Side-chain changes in a minibinder against a MoaD/ThiS family protein

The target was a MoaD/ThiS family protein from Bacillota.

Target sequence: MAIEVRLFTTLREYLPPGSVDGVYHYEPEGKEIVRDLVNRLNLPFPQVHLIIINGEQGSLDSEIKDGDRIGFFPPVGGG

Starting binder sequence: NDEIKFLKEAKKWLKKLYKKLKKLAKKLSGKGSDAVKKIIRRIKRYLKFLDNEIKKEKKKEKAKKKHQ

Modelled complex:
């Protein structure tokens, strides 16, 4: 099943071409952790402040599994 | 609606964490309590942000129905 990735606020500019309705879909190619995805999308690490996976908070070291729904949020409230 | 569902799930989880941290802050004193309170403030900012995003998505959904 495809991985779903959502980017919010200032992170939305990093959404890959071909994303549908603001959601990036891709098929997993072996074992991947969130840090690998953040690097592949060229997201600035300081801007990846809250990570939500399947309705729960994850981390940069969380394993990405088939069918995961992932959201990345930048710091909110001006910092 | 998938976007609203995602945002509501995130909000539900953060509200659970907020409740747990408020209980923890009550049991702590001094620097321990202050550190937990900083995390609570950050969570409250995210909860407000998520509420605003849900409102925006509901407005988009309402606008789409009018176009049909």
């Amino acid at each position: 099943m495809a991985i779903e990735v959502r980017l919010f606020t200032t992170l939305r500019e990093y959404l890959p071409p071909g994303s549908v309705d603001g959601v990036y879909h891709y098929e997993p190619e072996g074992k991947e952790i969130v840090r690998d995805l953040v690097n592949r999308l060229n997201l600035p690490f300081p801007q990846v402040h809250l990570i939500i996976i399947n309705g729960e908070q994850g981390s940069l070291d969380s394993e990405i599994k088939d069918g995961d729904r992932i959201g990345f949020f930048p710091p909110v409230g001006g910092g | 609606n998938d976007e609203i569902k995602f945002l509501k799930e995130a909000k539900k989880w953060l509200k659970k964490l907020y409740k747990k941290l408020k209980k923890l802050a009550k049991k702590l004193s001094g620097k321990g309590s202050d550190a937990v309170k900083k995390i609570i403030r950050r969570i409250k900012r995210y909860l407000k942000f998520l509420d605003n995003e849900i409102k925006k998505e509901k407005k988009k959904e309402k606008a789409k129905k009018k176009h049909q």

All structures of the binder with its target were modelled, and the outcomes drawn from them are predictions rather than measurements.

The first trial changed the binder by L7->W and E9->N, and the variant greatly underperformed the starting design in silico. In the binder's first helix, L7 had rested against target F8, and E9 had formed a salt bridge with target R69. The variant could not be placed reliably on the target, perhaps because tryptophan was too bulky or because neutral asparagine gave up the charge pairing. The starting sequence remained the working design, the best so far and the basis for further changes.

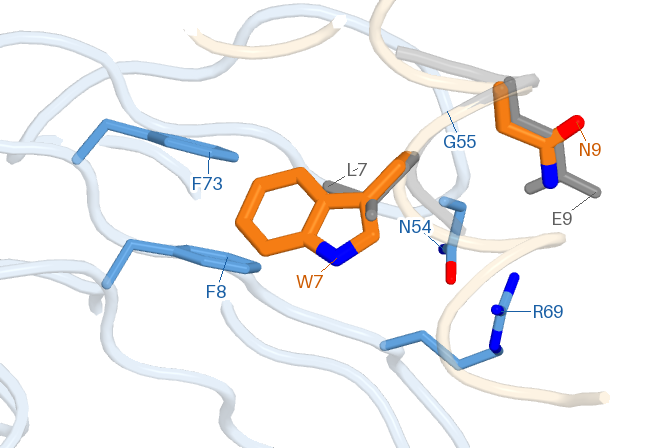
L7->W and E9->N laid onto the earlier pose near target F8, R69 and F73, with old side chains gray, new ones orange and target residues blue. Throughout, dashed lines are the polar contacts of just the one model drawn; a bond that most other predictions lack is treated as absent in the text.

In the second trial, E9->R with L50->E was predicted to diminish binding. No dependable pose emerged, but the old contacts suggested two liabilities. Arginine would face a like charge in target R69, and glutamate would bring a charge to where L50, in the binder's second helix, had met the ring of target F73.

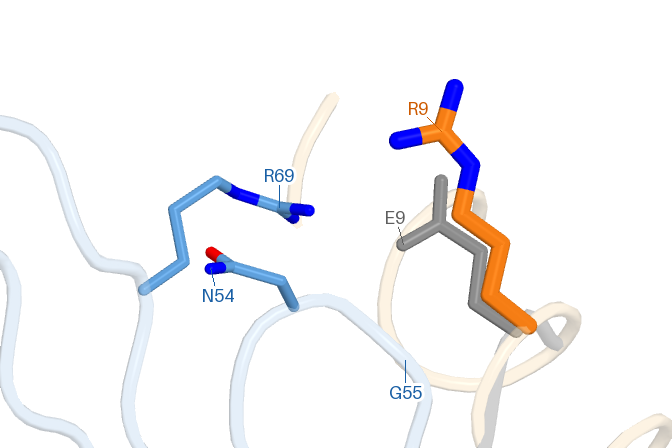
E9->R laid onto the earlier pose, beside target N54, G55 and R69.

The third trial, R42->K with Y46->T, underperformed by a wide margin in silico. Binder R42 had leaned on target H49, while binder Y46 had hydrogen-bonded to target H49 and the P74 backbone and packed against target L50 and V76. The new arrangement was uncertain, though threonine was probably too short to span that site.

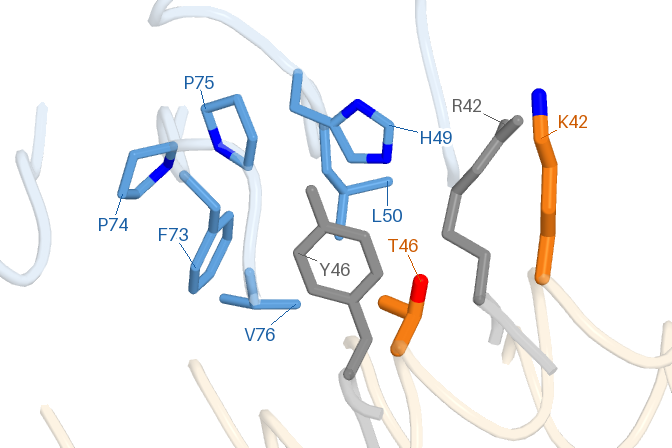
Y46->T and R42->K with target H49, L50, F73, P74 and V76.

W13->F and L17->I, in the fourth trial, left predicted binding about the same. Binder W13 had covered target G55, E56 and Q57, and phenylalanine still reached E56 and Q57. Binder L17 had only grazed target Q57, and isoleucine made no lasting contact, so little appeared to be lost. Neither change was kept.

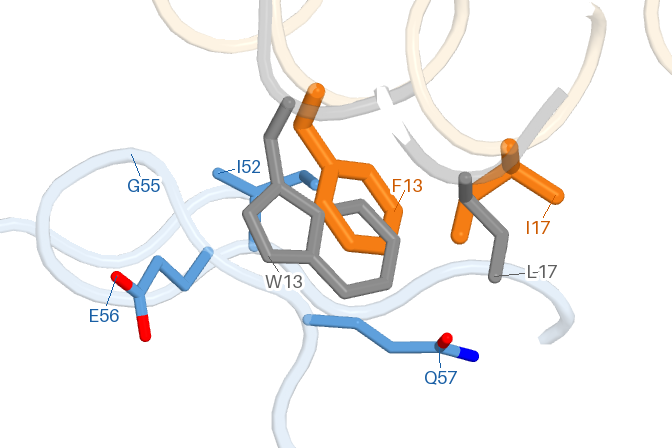
W13->F and L17->I near target I52, G55, E56 and Q57.

The fifth trial paired A10->M with F49->Y and was predicted to diminish binding sharply. Binder A10 had sat against target I52, and binder F49 against target T9, F73 and V76. Methionine may have overfilled a tight space, or the tyrosine hydroxyl may have fitted poorly, but the variant gave no trustworthy pose and the two effects could not be separated.

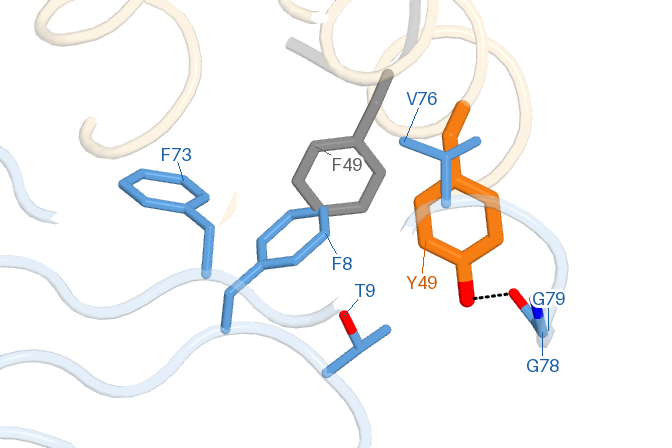
F49->Y with target F8, T9, F73 and V76.

In the sixth trial, L17->E with R45->E roughly matched the working design in silico and was not adopted. Binder E17 had no stable partner, while E45 lay against target G77, where the arginine had only brushed V76 and G77. Both positions seemed peripheral enough to accept a negative charge.

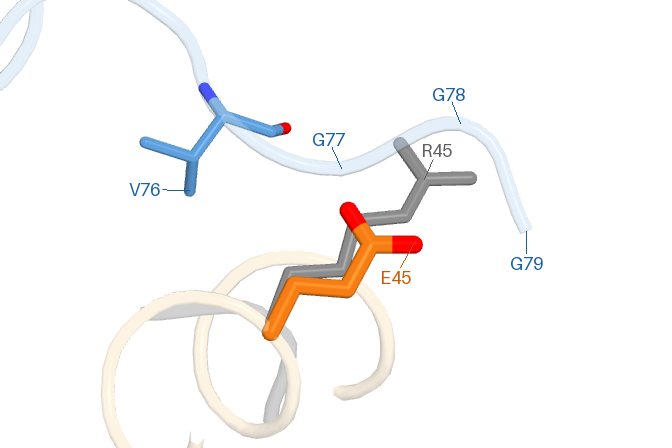
R45->E beside target V76, G77, G78 and G79.

D2->M with R45->Y, the seventh trial, underperformed severely in silico. Binder D2 had been only lightly in touch with target R6 and R69, as had binder R45 with target V76 and G77. The variant had no well-defined placement, and such faint contacts did not explain so large a loss.

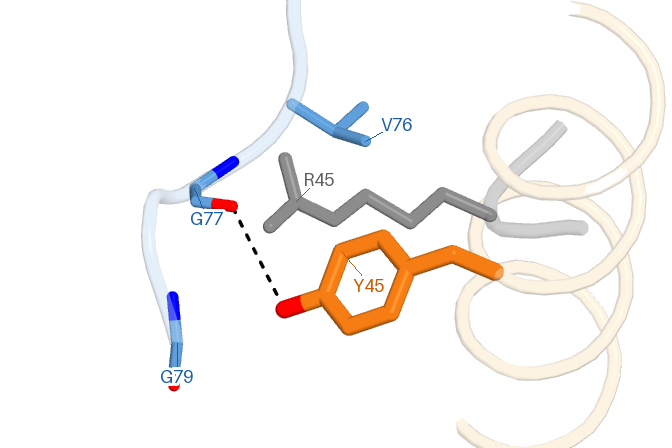
R45->Y beside target V76, G77 and G79.

The eighth trial introduced E3->M and R45->A, which together were predicted to boost binding. Binder position 3 exchanged a salt bridge with target R6 for packing against R6 and F8, and A45 settled against target V76. Elsewhere, binder F49 gained target F8 and binder W13 lost target G55. A flexible, nonpolar methionine plausibly suited the aromatic ring and the aliphatic part of the arginine, although either change could have supplied the gain. Both entered the working design.

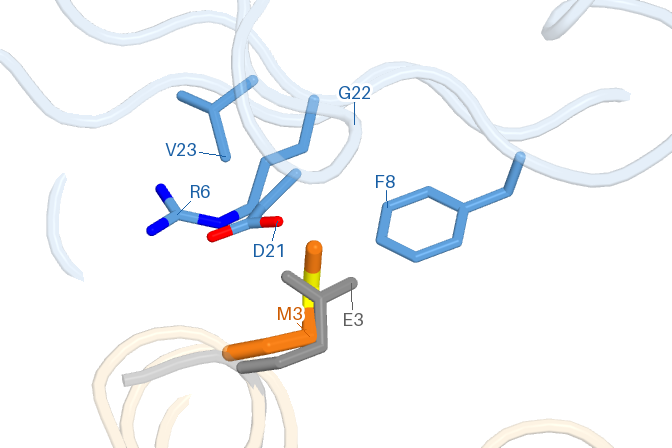
E3->M with target R6, F8, D21, G22 and V23.

In the ninth trial, A10->G with A45->G was predicted to diminish binding greatly. The binder's alanine methyl groups had touched target I52 and V76, respectively, and without them no reliable pose was found. Glycine would remove that packing and, with its freer backbone, might also loosen both helices.

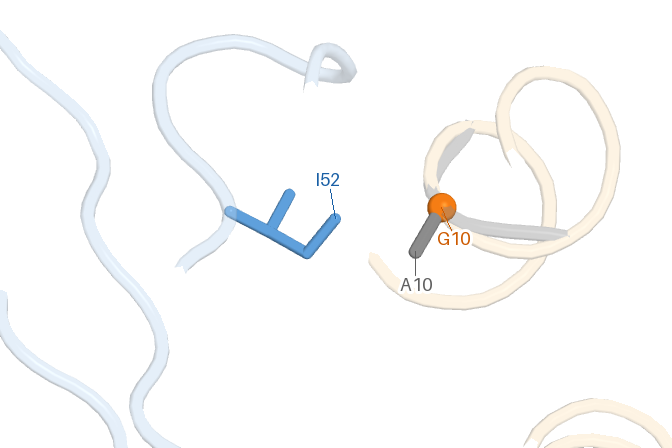
A10->G laid onto the earlier pose, next to target I52.

The tenth trial, L14->F with Y46->F, underperformed the working design in silico. Binder F14 packed against target L50 and I52, where leucine had scarcely reached L50. Binder F46 kept target L50, F73 and V76 but lost the hydrogen bonds to H49 and the P74 backbone. Binder K64 gained a salt bridge with target D21, while binder A45 and F49 parted from target V76 and F8, respectively. The missing hydroxyl may have cost more than the new contacts returned.

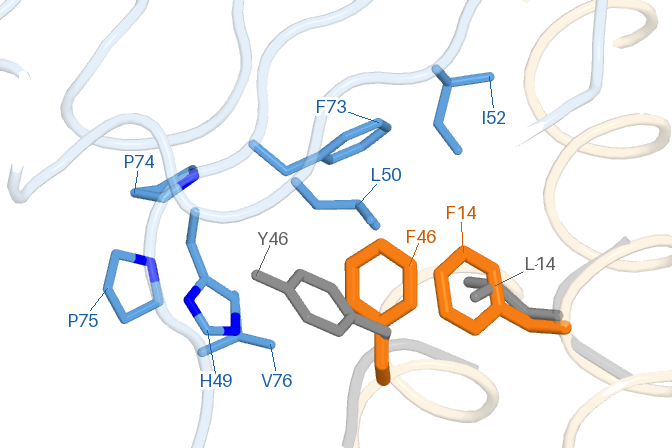
Y46->F and L14->F with target H49, L50, I52, F73, P74 and V76.

L14->A and Y46->I, in the eleventh trial, were predicted to diminish binding steeply. The variant's position on the target was unresolved. Since binder L14 had hardly met target L50, losing the ring and hydroxyl of binder Y46 was the likelier cause, though alanine might also have weakened the binder's own core.

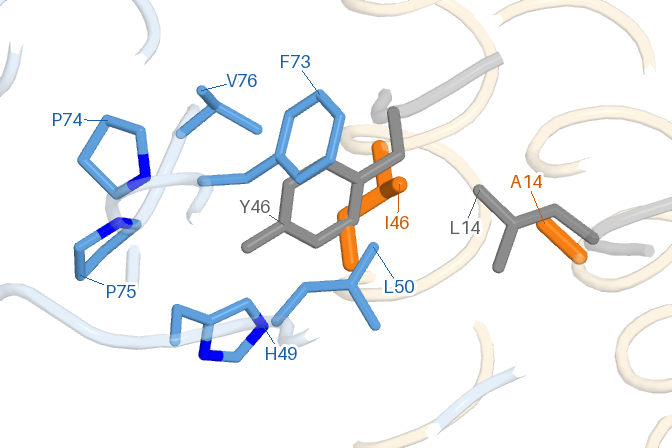
Y46->I and L14->A with target H49, L50, F73, P74 and V76.

The twelfth trial combined R42->I with F49->T and outperformed the working design in silico. Binder R42 had rested on target H49, whereas isoleucine only skimmed H49 and V76. Binder position 49 left target F8, T9 and F73 for V76. Binder M3 gained target G22, binder L7 gained target F73 as binder F6 lost it, and binder K60 approached the like-charged target R12. These contacts offered no clear explanation, though removing a bulky ring may have let the helices settle differently. Both changes were carried forward.

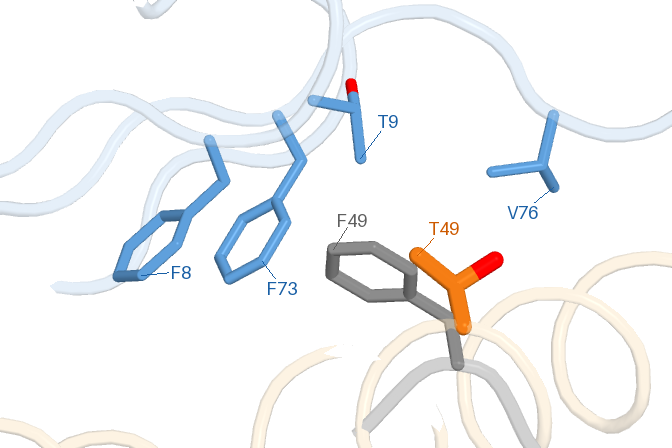
F49->T with target F8, T9, F73 and V76.

In the thirteenth trial, D2->N with E57->D underperformed heavily in silico. In the working design, binder D2 now formed a salt bridge with target R6 despite lying near target E4, and binder E57 paired with target R12. Afterwards, N2 hydrogen-bonded to target R69 and D57 paired with target R6. Binder M3 traded target F8 and G22 for V23, and binder F6 traded target R6 for N54 and G55. The binder appeared to have shifted, suggesting that the original charge pairs helped hold it in register.

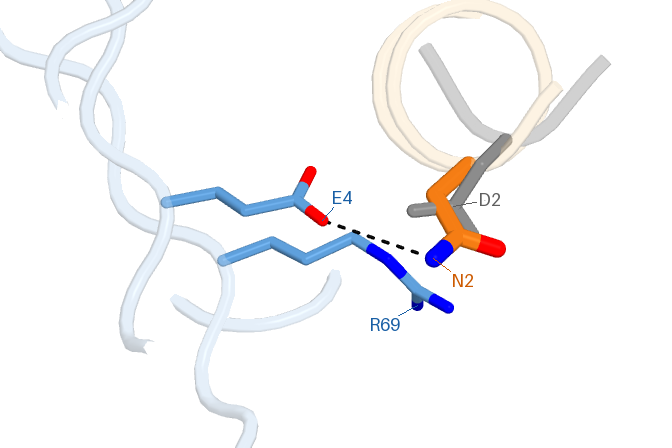
D2->N near target E4 and R69, with the old binder laid onto the new pose.

T49->L with L50->I, the fourteenth trial, was predicted to boost binding. Binder L49 reached target T9 and F73 in place of threonine's contact with V76, and binder I50 stayed against target F73. Leucine may have restored nonpolar coverage without the bulk of an aromatic ring, although its share of the gain was not isolated. The pair joined the working design.

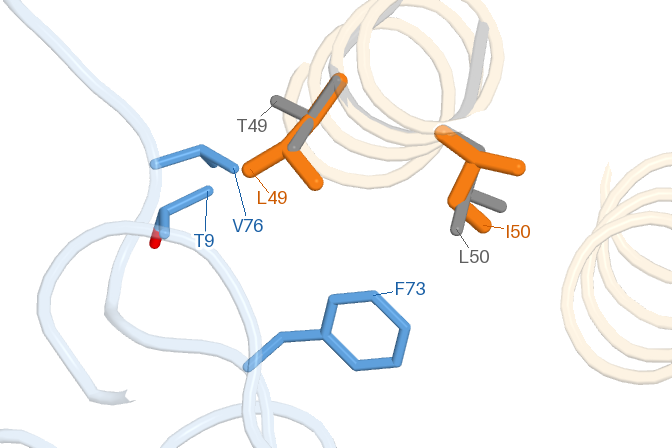
T49->L and L50->I with target T9, F73 and V76.

The fifteenth trial, W13->L with A45->F, performed on a par with the working design in silico and was set aside. Leucine preserved the contacts with target E56 and Q57, phenylalanine extended from target V76 to G77, and binder F6 regained target F73. Both changed positions evidently had some latitude in size, and the extra contact brought no clear benefit.

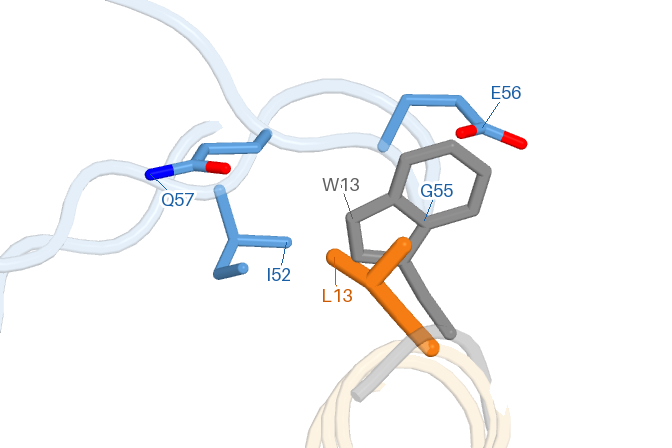
W13->L near target I52, G55, E56 and Q57.

In the sixteenth trial, L28->V and Y46->M were predicted to diminish binding. Binder position 28, in a loop, had no persistent target contact in either form. Methionine retained packing with target L50, F73 and V76 but lacked tyrosine's hydrogen bonds, the more probable source of the loss. New contacts from binder F6, L49 and E53 to target F73, V76 and T9, respectively, did not compensate.

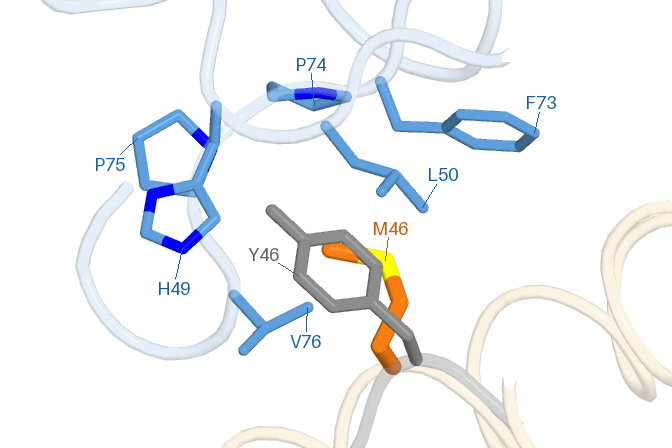
Y46->M with target H49, L50, F73, P74 and V76.

F6->H with E53->D, the seventeenth trial, greatly underperformed in silico. Binder F6 had nestled among target R6, F8, I52, R69, I70 and G71, and binder E53 had lain against target F8. No convincing pose remained. Histidine may have been too polar for that site, and the shorter aspartate may have fallen short of F8.

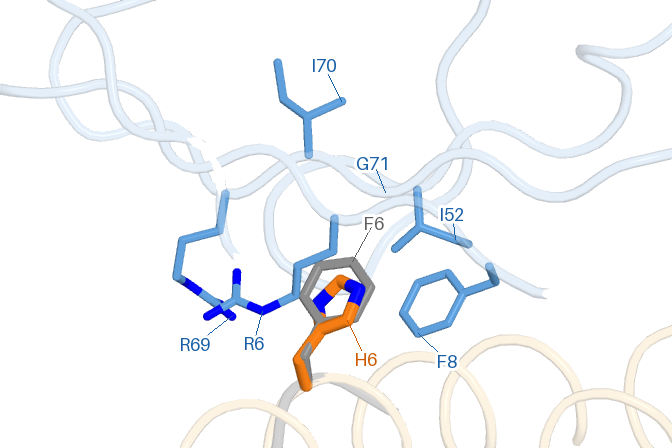
F6->H laid onto the earlier pose, among target R6, F8, I52, R69, I70 and G71.

The eighteenth trial made L7->Y and I50->V, and was predicted to diminish binding markedly. Binder L7 had contacted target F8 and F73, with binder I50 also against F73. The variant could not be positioned with confidence, but tyrosine may have crowded these rings while valine left F73 less covered.

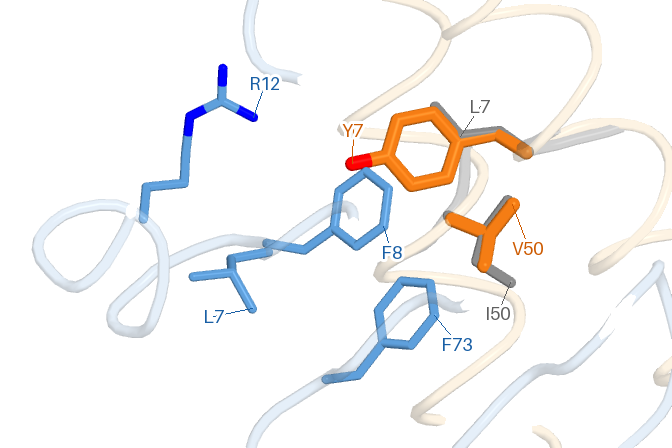
Binder L7->Y and I50->V laid onto the earlier pose, near the target's L7, F8, R12 and F73.

In the nineteenth trial, Y46->L with K64->Y underperformed by a large margin in silico. Leucine held target L50 and V76 but lost H49, F73 and the bond to the P74 backbone, although binder F6 picked up target F73. Binder K64 had merely grazed target D21, and tyrosine found no steady partner there, so position 46 was again the likelier cause.

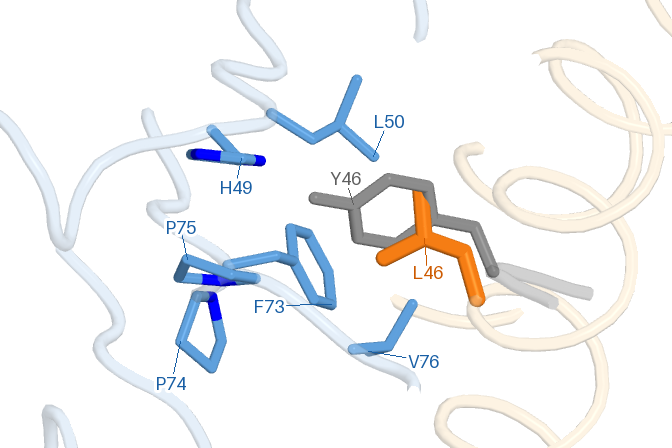
Y46->L with target H49, L50, F73, P74 and V76.

The best design overall was the one from the fourteenth trial, which carried E3->M, R42->I, R45->A, F49->L and L50->I relative to the start. It far outperformed the starting design in silico, and its interface was predicted with confidence.

Final binder sequence: NDMIKFLKEAKKWLKKLYKKLKKLAKKLSGKGSDAVKKIIRIIKAYLKLIDNEIKKEKKKEKAKKKHQ

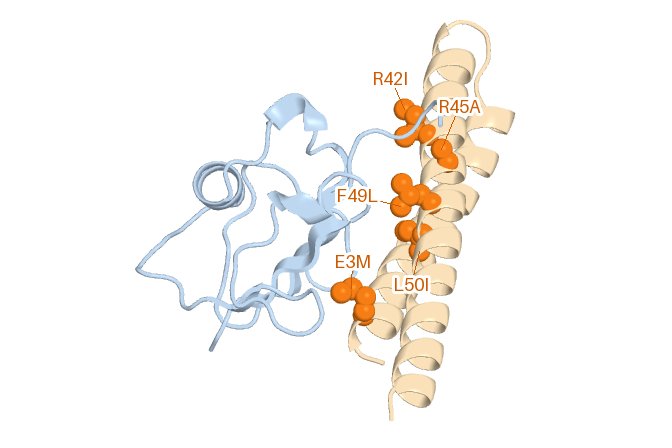
The whole final complex, with the target pale blue, the binder pale orange and the side chains that differ from the start as orange spheres.

The predictions favored a binder that covered the target's strand residues F8, I52 and F73 with well-sized nonpolar side chains. In the binder's first helix, this meant methionine at 3, phenylalanine at 6, leucine at 7 and a small alanine at 10. In the second, it meant leucine at 49 and isoleucine at 50, beside a tyrosine at 46 that combined packing with hydrogen bonds to target H49 and the P74 backbone. Every variant lacking that tyrosine underperformed in silico, less severely with phenylalanine or methionine, which kept much of its packing. Around this center, the favored design retained acidic binder residues at 2 and 9, opposite target R6 and R69, along with glutamates at 53 and 57. Binder positions 13, 17 and 45 accepted more varied side chains.

Because changes always came in pairs, the case against any single one remained an inference. With that limit, the predictions argued against replacing binder Y46, placing large aromatics at 7, making 6 polar or 50 charged, enlarging or removing the methyl group at 10, and giving up the negative charge at 2 or 9.